# Substitutions in a minibinder against a neocarzinostatin family protein

The target is a neocarzinostatin family protein from Lentzea.

Target sequence: MLTTITAAAAALSALSPALPVDHRTVEMDGTSFHLTLATPTATITPGRPVTIAGHGYNPAQGIFVALCVVPEGVTPGKPATYTSRPTPCLGTRGSGGVSHRVANGATGEHTSPYGPGGSFVVDLTLQPKISDGVECDVNVKCAVVTRADFTATDERRLDLYVPVHFRQK

Starting binder: QQEEEIEEELLTLELLQNLYRAMMALGDSSSSSSSRRRRKYTKKERREMKKMFMKQMRRPQKRLRRLLRQ

The predicted pose of the binder on its target:
């Protein structure tokens, strides 16, 4: 008999409207990971740092935290639809302050290890123009995402999406 | 403007407090310690979690203080 307590706790978290969040439960190498990605607000002020936090990730697999286009066919909040790589992303190589890598045992600019419980807290400074012709709130939908880093580019189980919009000036 | 920036920093502090609470609940042995996929956090691990939380709070607190002085 599967417990409904776990489902009820996840549903209660989903019904907490204070923070933009995505949740996902995945199995990796026989272990369940209950991924959470959150931002303080879905409305981003361009040029101001925004704090992005997560927990429950697999410490054995590095990730990127970035602003990316939501692929067609992906519906944030519905992980069964997370079958396409989130791309393009702002700062495609972990540029200073616009994207960040979380990975244990790795070094590099804008790289940090996981905290306890597969957690992270990073600040990003974002803007809506991803590249020429690709702009959030204009012709594409964007989210703050996680995705597996370059050590597992085809791994989709760590994709999470927190949809965001940019504050008008 | 300034009111929006103040609200953003307050929401950031709330996010970090909620992260800390979630992490500490996962380490609590009361309800989830019997799960074979979960374990108690050691004293050292709990100390590191608290240190991480306090470190992460510094930047939004500093930004908030600056905004309130204006």
């Amino acid at each position: 008999m599967l417990t409904t307590i776990t489902a009820a706790a996840a549903a209660l978290s989903a019904l907490s409207p204070a923070l933009p969040v995505d949740h996902r439960t995945v199995e990796m190498d026989g272990t369940s990971f209950h991924l959470t990605l959150a931002t303080p607000t879905a409305t981003i002020t361009p040029g101001r740092p925004v704090t992005i936090a997560g927990h429950g990730y697999n410490p054995a697999q590095g990730i990127f935290v970035a602003l990316c286009v939501v692929p067609e066919g992906v519906t944030p909040g519905k992980p069964a639809t997370y079958t396409s790589r989130p791309t393009p992303c702002l700062g495609t190589r972990g540029s200073g302050g616009v994207s960040h890598r979380v990975a244990n045992g790795a070094t590099g600019e804008h790289t940090s290890p996981y905290g306890p419980g597969g957690s992270f807290v990073v600040d990003l400074t974002l803007q809506p123009k991803i590249s020429d012709g690709v702009e959030c709130d204009v012709n594409v939908k964007c989210a703050v995402v996680t995705r597996a880093d370059f050590t597992a580019t085809d791994e989709r189980r760590l994709d999470l999406y927190v949809p965001v919009h940019f504050r008008q000036k | 403007q300034q009111e929006e920036e103040i609200e953003e920093e307050l929401l950031t502090l709330e996010l970090l407090q909620n992260l800390y609470r979630a992490m500490m609940a996962l380490g609590d042995s009361s309800s989830s310690s019997s799960s074979r996929r979960r374990r108690k956090y050691t004293k050292k691990e709990r100390r590191e979690m608290k240190k991480m939380f306090m470190k992460q709070m510094r930047r939004p607190q500093k930004r908030l203080r600056r905004l309130l002085r204006q």

Nothing here has been made or tested: all structures and binding effects are computed predictions.

## The charged patch and the binder's helices

Problem: How would binding shift if the binder took on E to D at position 5, L to F at 11, N to D at 18 and R to H at 63?

Solution: It is predicted to weaken sharply, so the starting design remains the incumbent. In that design, binder E5 and R63 form salt bridges with target R48 and D123, binder L11 rests on target P40, and binder N18 grazes target L19. The mutant has no reliable pose. Shortening the acid and exchanging arginine for mostly neutral histidine could undo both bridges, but no substitution can be singled out.

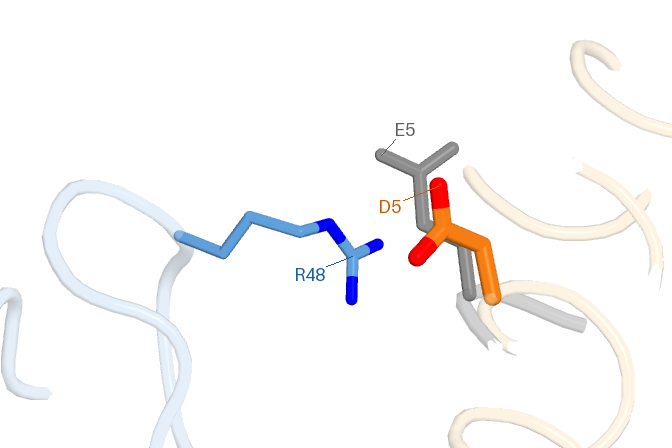
E to D at position 5 near target R48, overlaid on the earlier pose, with the old side chain gray, the new one orange and the target blue. The close-ups each come from a single predicted structure, whose polar contacts are dashed; the text goes by what most predictions agree on, which may be fewer bonds.

Problem: Is the mutant with E to V at position 5 and R to Y at 63 an upgrade or a downgrade?

Solution: A predicted downgrade. Binder V5 still touches target R48 but cannot pair with its charge. Binder Y63 only brushes that arginine and gives up the bridge to target D123. The binder shifts, its L19 leaving target H55. The lost charge pairs plausibly outweigh any relief from removing binder R63's positive charge beside target R48.

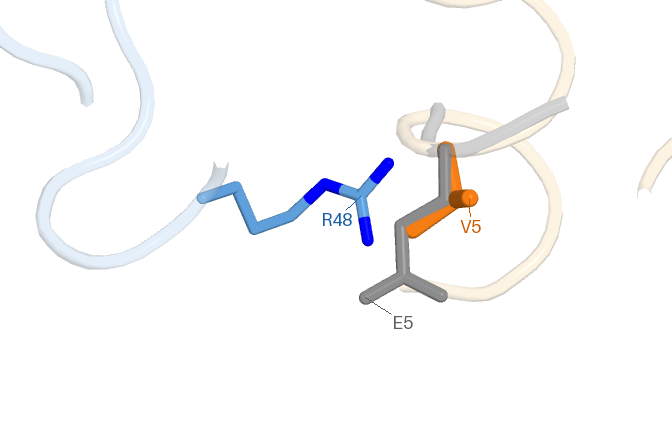
E to V at position 5, beside target R48.

Problem: Do M to I at position 49 and Q to L at 56 leave binding intact?

Solution: No, they are expected to impair it. Both second-helix positions keep their partners, target P116 and V121 respectively. The pose moves, however, costing binder E9 its bridge to target R48 and binder L15 its contact with target L19. The harm may lie in that movement, since the local packing survives.

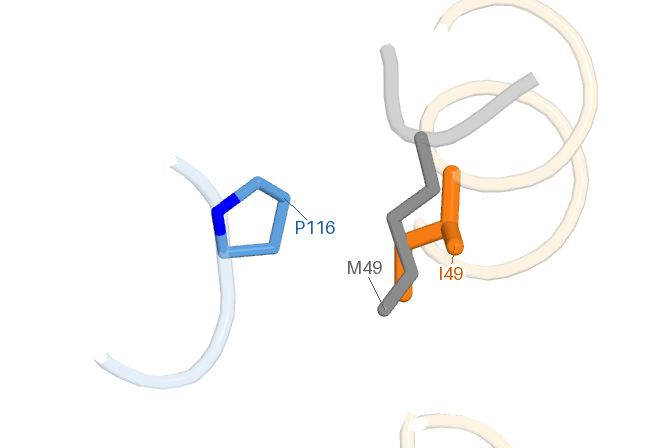
M to I at position 49, beside target P116.

Problem: Would L to G at position 15 and L to T at 26 be a step backward?

Solution: Yes, predicted binding worsens greatly. Binder L15 covers a largely nonpolar patch of target L19, A38, T39, P40, T51 and A53, which glycine hardly reaches. Binder T26 gains packing on target H55, but the pose shifts and binder E5 loses target R48. Glycine removes a side chain and tends to loosen helices, making it the likelier culprit, though it is not tested alone.

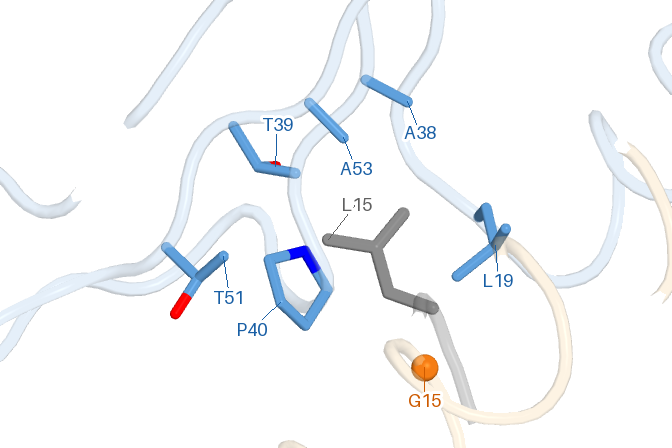
L to G at position 15, facing target L19, A38, T39, P40, T51 and A53.

## Target P116 and the edges of the interface

Problem: With M to V at position 49, would the binder hold the target more firmly?

Solution: Yes, more firmly in the prediction, and this mutant becomes the incumbent. Both methionine and valine pack on target P116, so the contacts do not explain the gain. A compact side chain may suit the proline ring, although the earlier isoleucine, paired with another substitution, brought no such improvement.

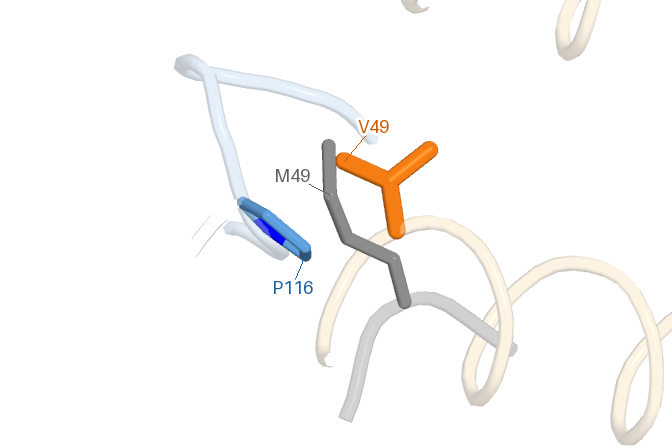
M to V at position 49, beside target P116.

Problem: How would binding respond to E to F at position 48?

Solution: It is predicted to weaken greatly. The glutamate only skims target P116, whereas phenylalanine packs against it. Meanwhile binder L15 loses target T51, and binder Y41 loses target G117. The bulky ring may disturb how the rest of the binder sits, so a new contact need not be a net gain.

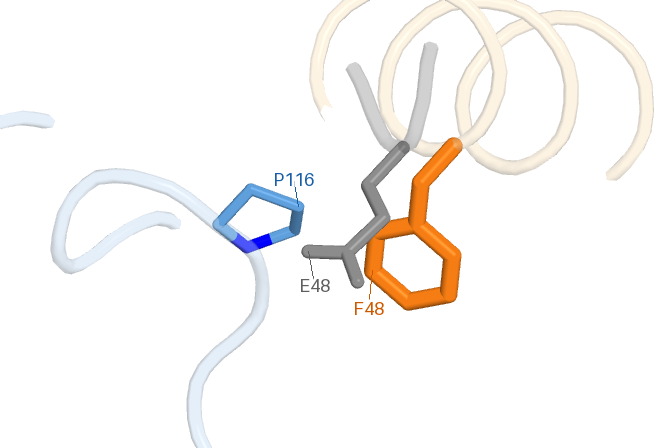
E to F at position 48, beside target P116.

Problem: Do L to R at position 11 and E to Q at 48 make an upgrade or a downgrade?

Solution: A downgrade, as modelled. Binder R11 keeps the leucine's contact with target P40, and binder Q48 stays as marginal to target P116 as the glutamate. Binder E14 gains target L19 while binder Y41 loses target G117. These small exchanges offer no clear explanation.

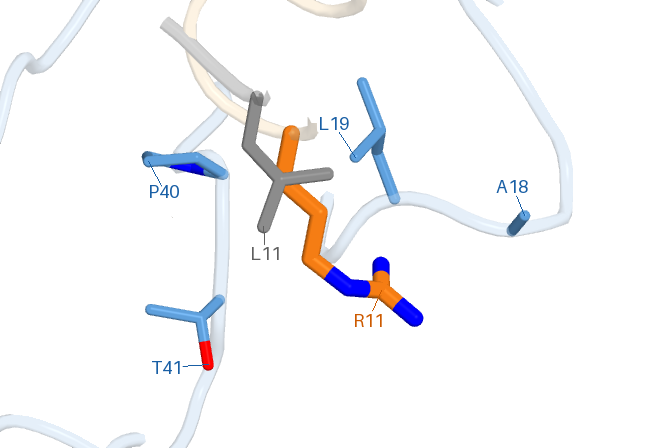
L to R at position 11, with target A18, L19, P40 and T41.

Problem: Does binding survive E to W at position 8, Y to A at 41, V to W at 49 and M to S at 52?

Solution: No, it is predicted to suffer badly, and no dependable pose emerges. In the incumbent, binder E8 hydrogen-bonds to target T45 and bridges target R48 and R167, a charged network tryptophan cannot reproduce. Binder Y41, V49 and M52 lie along the target's loop around P116 and G117, where the mutant greatly alters side-chain sizes. Either region could be responsible.

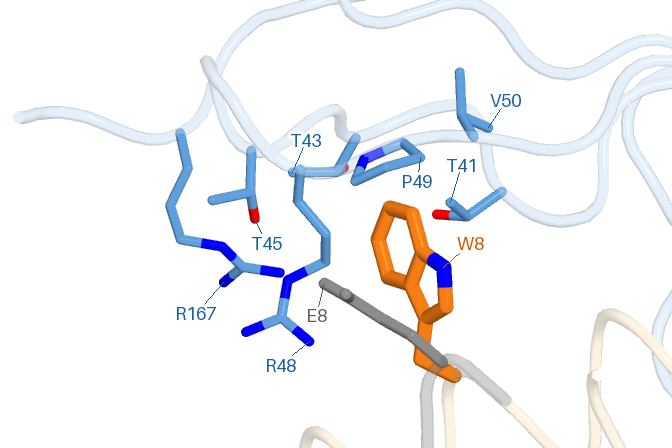
E to W at position 8, with nearby target residues including T45, R48 and R167.

Problem: Would E to R at position 4 and Q to M at 56 set the binder back?

Solution: Yes, by a wide margin in the prediction. In the incumbent, binder E4 lies against target R167 and binder Q56 against target V121. The mutant's placement is uncertain. Facing one arginine with another may cause repulsion, but the methionine's share is unknown.

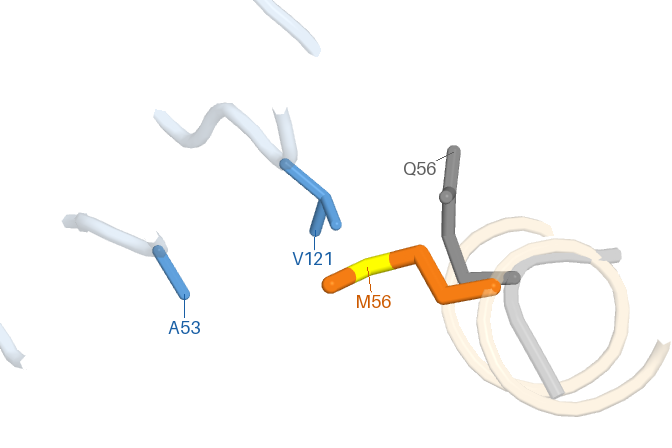
Q to M at position 56 near target A53 and V121, overlaid on the earlier pose.

Problem: Given Y to H at position 41 and R to N at 59, would the binder grip more tightly?

Solution: No, its predicted grip is about the same, and the incumbent stays. Binder position 41, in the loop, loses target G117, and position 59 loses its bridge to target D123. Binder R63 now bridges D123 instead, which may compensate: neighboring arginines on a helix can serve the same acid.

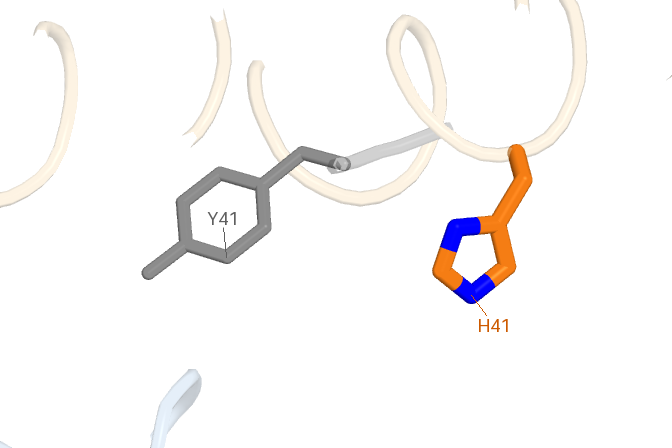
Y to H at position 41, with the old binder overlaid on the new pose and no target residue near enough to draw.

## The target's strands and the first helix

Problem: How would binding shift with L to F at position 19 and Y to K at 41?

Solution: It would probably strengthen, and both substitutions pass into the incumbent. Binder L19 packs only on target H55, while phenylalanine also spreads over target A53, S119 and V121. Binder M52 gains target F120 and V121 too. Since binder K41 has no lasting contact, the broad ring on the strands is the likelier source of the gain, though it is not isolated.

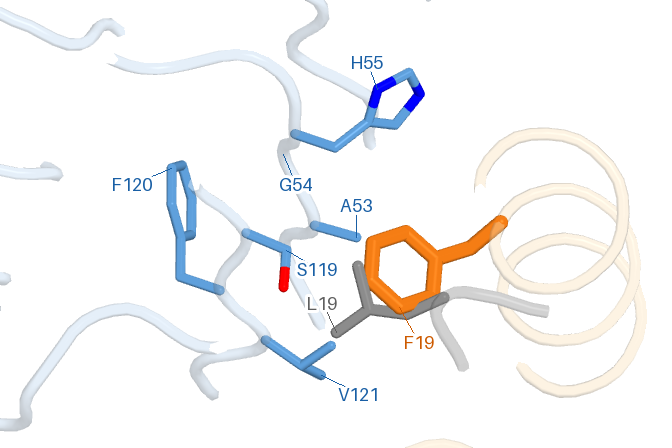
L to F at position 19, against target A53, G54, H55, S119, F120 and V121.

Problem: Is the mutant with E to Q at position 5, F to K at 19, E to Y at 45 and R to G at 59 an upgrade or a downgrade?

Solution: A steep predicted downgrade, without a trustworthy pose. It removes the binder charges that pair with target R48 and D123 and puts lysine where the ring covers the target's strands. Binder E45 has no stable contact to lose. Burying a charge may be costly, but so may losing the bridges.

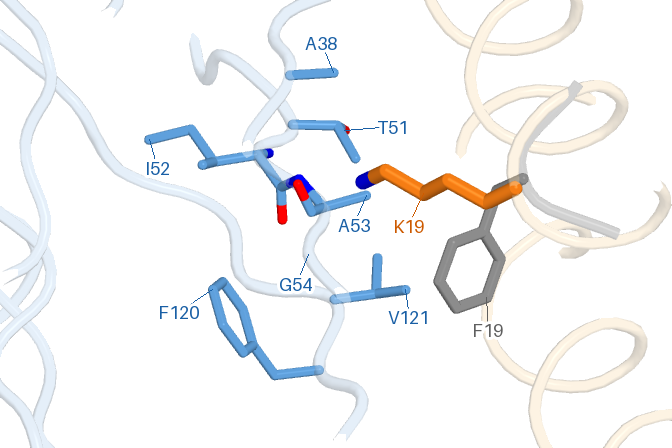
F to K at position 19, overlaid on the earlier pose near target residues including A53, G54 and V121.

Problem: Do N to H at position 18, F to L at 19, E to Q at 48 and R to I at 59 leave binding intact?

Solution: No, the prediction is weaker binding. Binder positions 18 and 48 keep their partners, target L19 and P116. Leucine at binder position 19 retreats to target H55 alone, and binder M52 loses target F120 and V121, undoing the packing that arrived with phenylalanine. That supports a role for the ring, although binder I59 also forfeits the bridge to target D123.

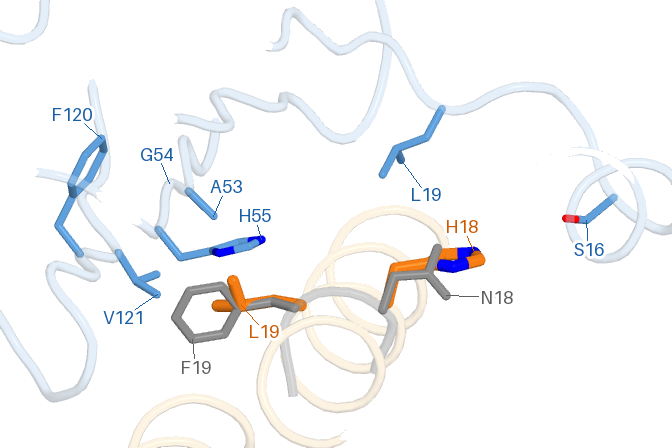
F to L at position 19 and N to H at 18, with target residues including L19, A53, H55 and V121.

Problem: Would E to D at position 4 and F to R at 19 be a step backward?

Solution: Yes, a large one for predicted binding, with no settled pose. The shorter acid may not reach target R167 as binder E4 does, and arginine brings charge to the surface around target A53 and V121. As with lysine, a poor match to that nonpolar surface is plausible but unproven.

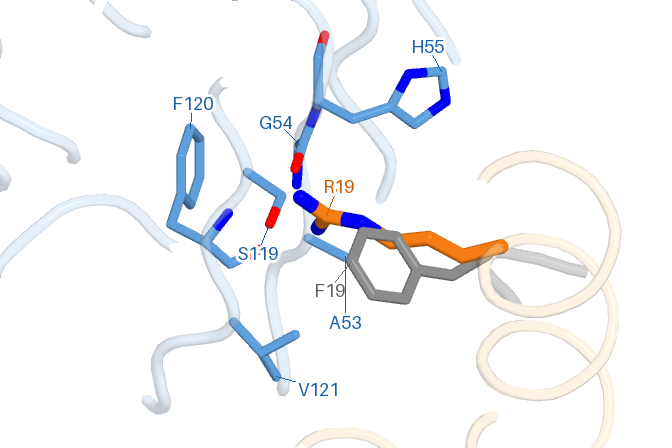
F to R at position 19, overlaid on the earlier pose near target A53, H55, S119 and V121.

Problem: With E to H at position 8, N to E at 18, M to I at 23 and L to K at 26, would the binder hold on more firmly?

Solution: No, less firmly as computed. Binder H8 trades target T45, R48 and R167 for a backbone hydrogen bond to target P49 and packing on V50. Binder E18 loosens from target L19, and binder I23 keeps target H55 but loses P116 and S119. Binder K26 bonds to the backbone of target H34. In the shifted pose, the new bonds apparently cannot repay the lost bridges and packing.

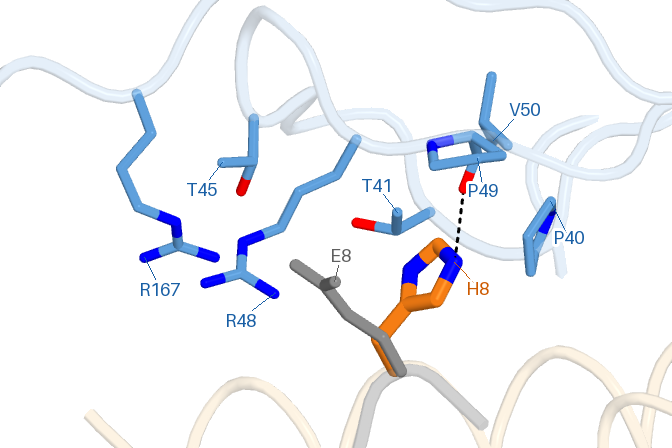
E to H at position 8, with target residues including T45, R48, P49, V50 and R167.

## The surfaces around target P116 and P40

Problem: What would K to F at position 41 and M to R at 52 do to binding?

Solution: They are predicted to strengthen it, and this mutant becomes the incumbent. Where lysine makes no lasting contact, binder F41 packs on target P116 and G117. Binder R52 leaves the methionine's partners, target S119, F120 and V121, and skims the loop from P113 to P116. The pose shifts, bringing binder E45 onto that proline. Better coverage of the loop may explain the pair's gain.

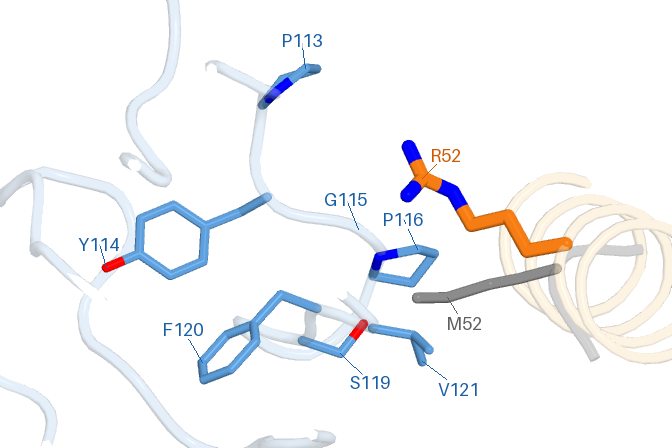
M to R at position 52, with target P113 through P116 and S119 through V121.

Problem: Do L to Q at position 11, L to F at 15, S to L at 35 and E to R at 48 make an upgrade or a downgrade?

Solution: A predicted upgrade, and all are carried forward. Binder Q11 keeps the packing on target P40 and adds a hydrogen bond to its backbone, which leucine's side chain cannot make. Binder F15 retains target A38, T39, P40 and T51 and extends to L19 and A53. Binder R48 stays on target P116, and position 35 still has no steady partner. The new bond and broader packing are plausible contributors, but the pose also moves and no substitution is isolated.

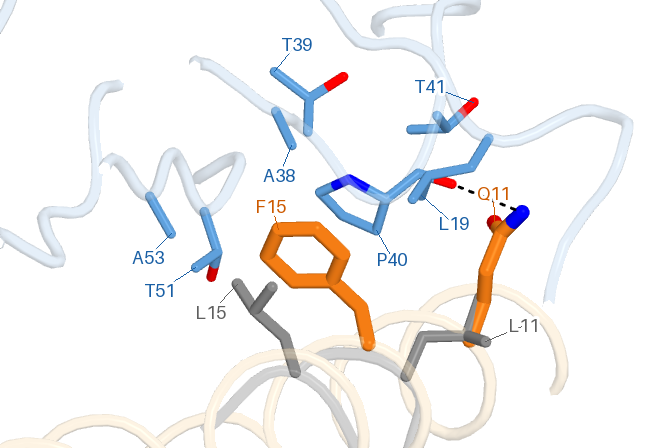
L to F at position 15 and L to Q at 11, with target residues including L19, A38, P40, T51 and A53.

Problem: Does binding withstand E to D at position 8, F to Y at 15, L to N at 26 and F to L at 41?

Solution: No, it is expected to weaken drastically, and the pose becomes unreliable. The mutant shortens the acid serving target T45, R48 and R167 and adds a hydroxyl over the patch around target A38. It also makes the contact with target A8 and H55 polar and removes the ring from target P116 and G117. These look like modest changes, but their costs may accumulate.

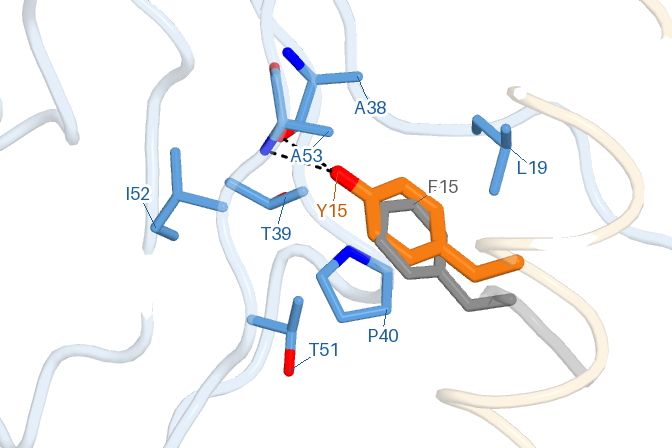
F to Y at position 15, with target residues including L19, A38, P40, T51 and A53.

Problem: Would M to R at position 23 and E to D at 45 be a step backward?

Solution: Yes, predicted binding falls steeply. Binder R23 keeps target H55 but exchanges the methionine's packing on S119 for a hydrogen bond to the backbone of P116. The shorter binder D45 no longer reaches that proline. As the pose shifts, binder L16, F19 and G27 lose contacts with target T51, A38 and H55 respectively. These losses seem to outweigh the contacts gained.

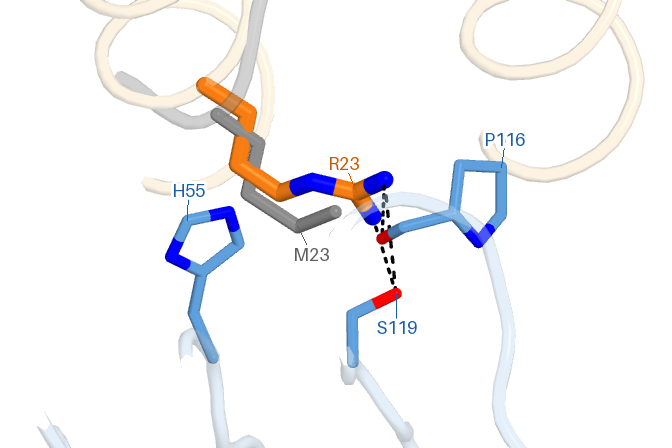
M to R at position 23, with target H55, P116 and S119.

## The whole interface

The best design is the incumbent formed when Q11, F15, L35 and R48 join F19, F41, V49 and R52 in the binder. It is predicted to bind far better than the start, with a confidently modelled interface.

Final binder: QQEEEIEEELQTLEFLQNFYRAMMALGDSSSSSSLRRRRKFTKKERRRVKKRFMKQMRRPQKRLRRLLRQ

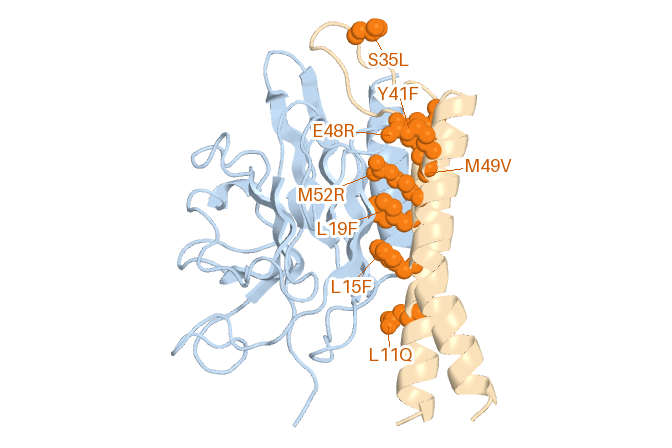
The final complex, with the target pale blue, the binder pale orange and side chains that differ from the start as orange spheres.

The predictions favor aromatic packing from the first helix, with binder F15 over the patch around target A38 and P40, and binder F19 around target A53 and H55. Binder Q11 bonds to the backbone of target P40, while nonpolar binder M23 and L26 flank target H55. Around target P116, they favor compact valine at binder position 49, alongside a ring at 41, glutamate at 45 and arginines at 48 and 52, though only the valine's benefit is isolated.

They also favor keeping binder E5, E8 and E9 opposite target R48, with E8 reaching target T45 and R167 as well, and a binder arginine within reach of target D123.

The clearest thing to avoid is phenylalanine at binder position 48. Glycine at 15, positive charge at 19 or 23, and replacement of the glutamates at 4, 5 or 8 also look unfavorable, although each appears only alongside other substitutions.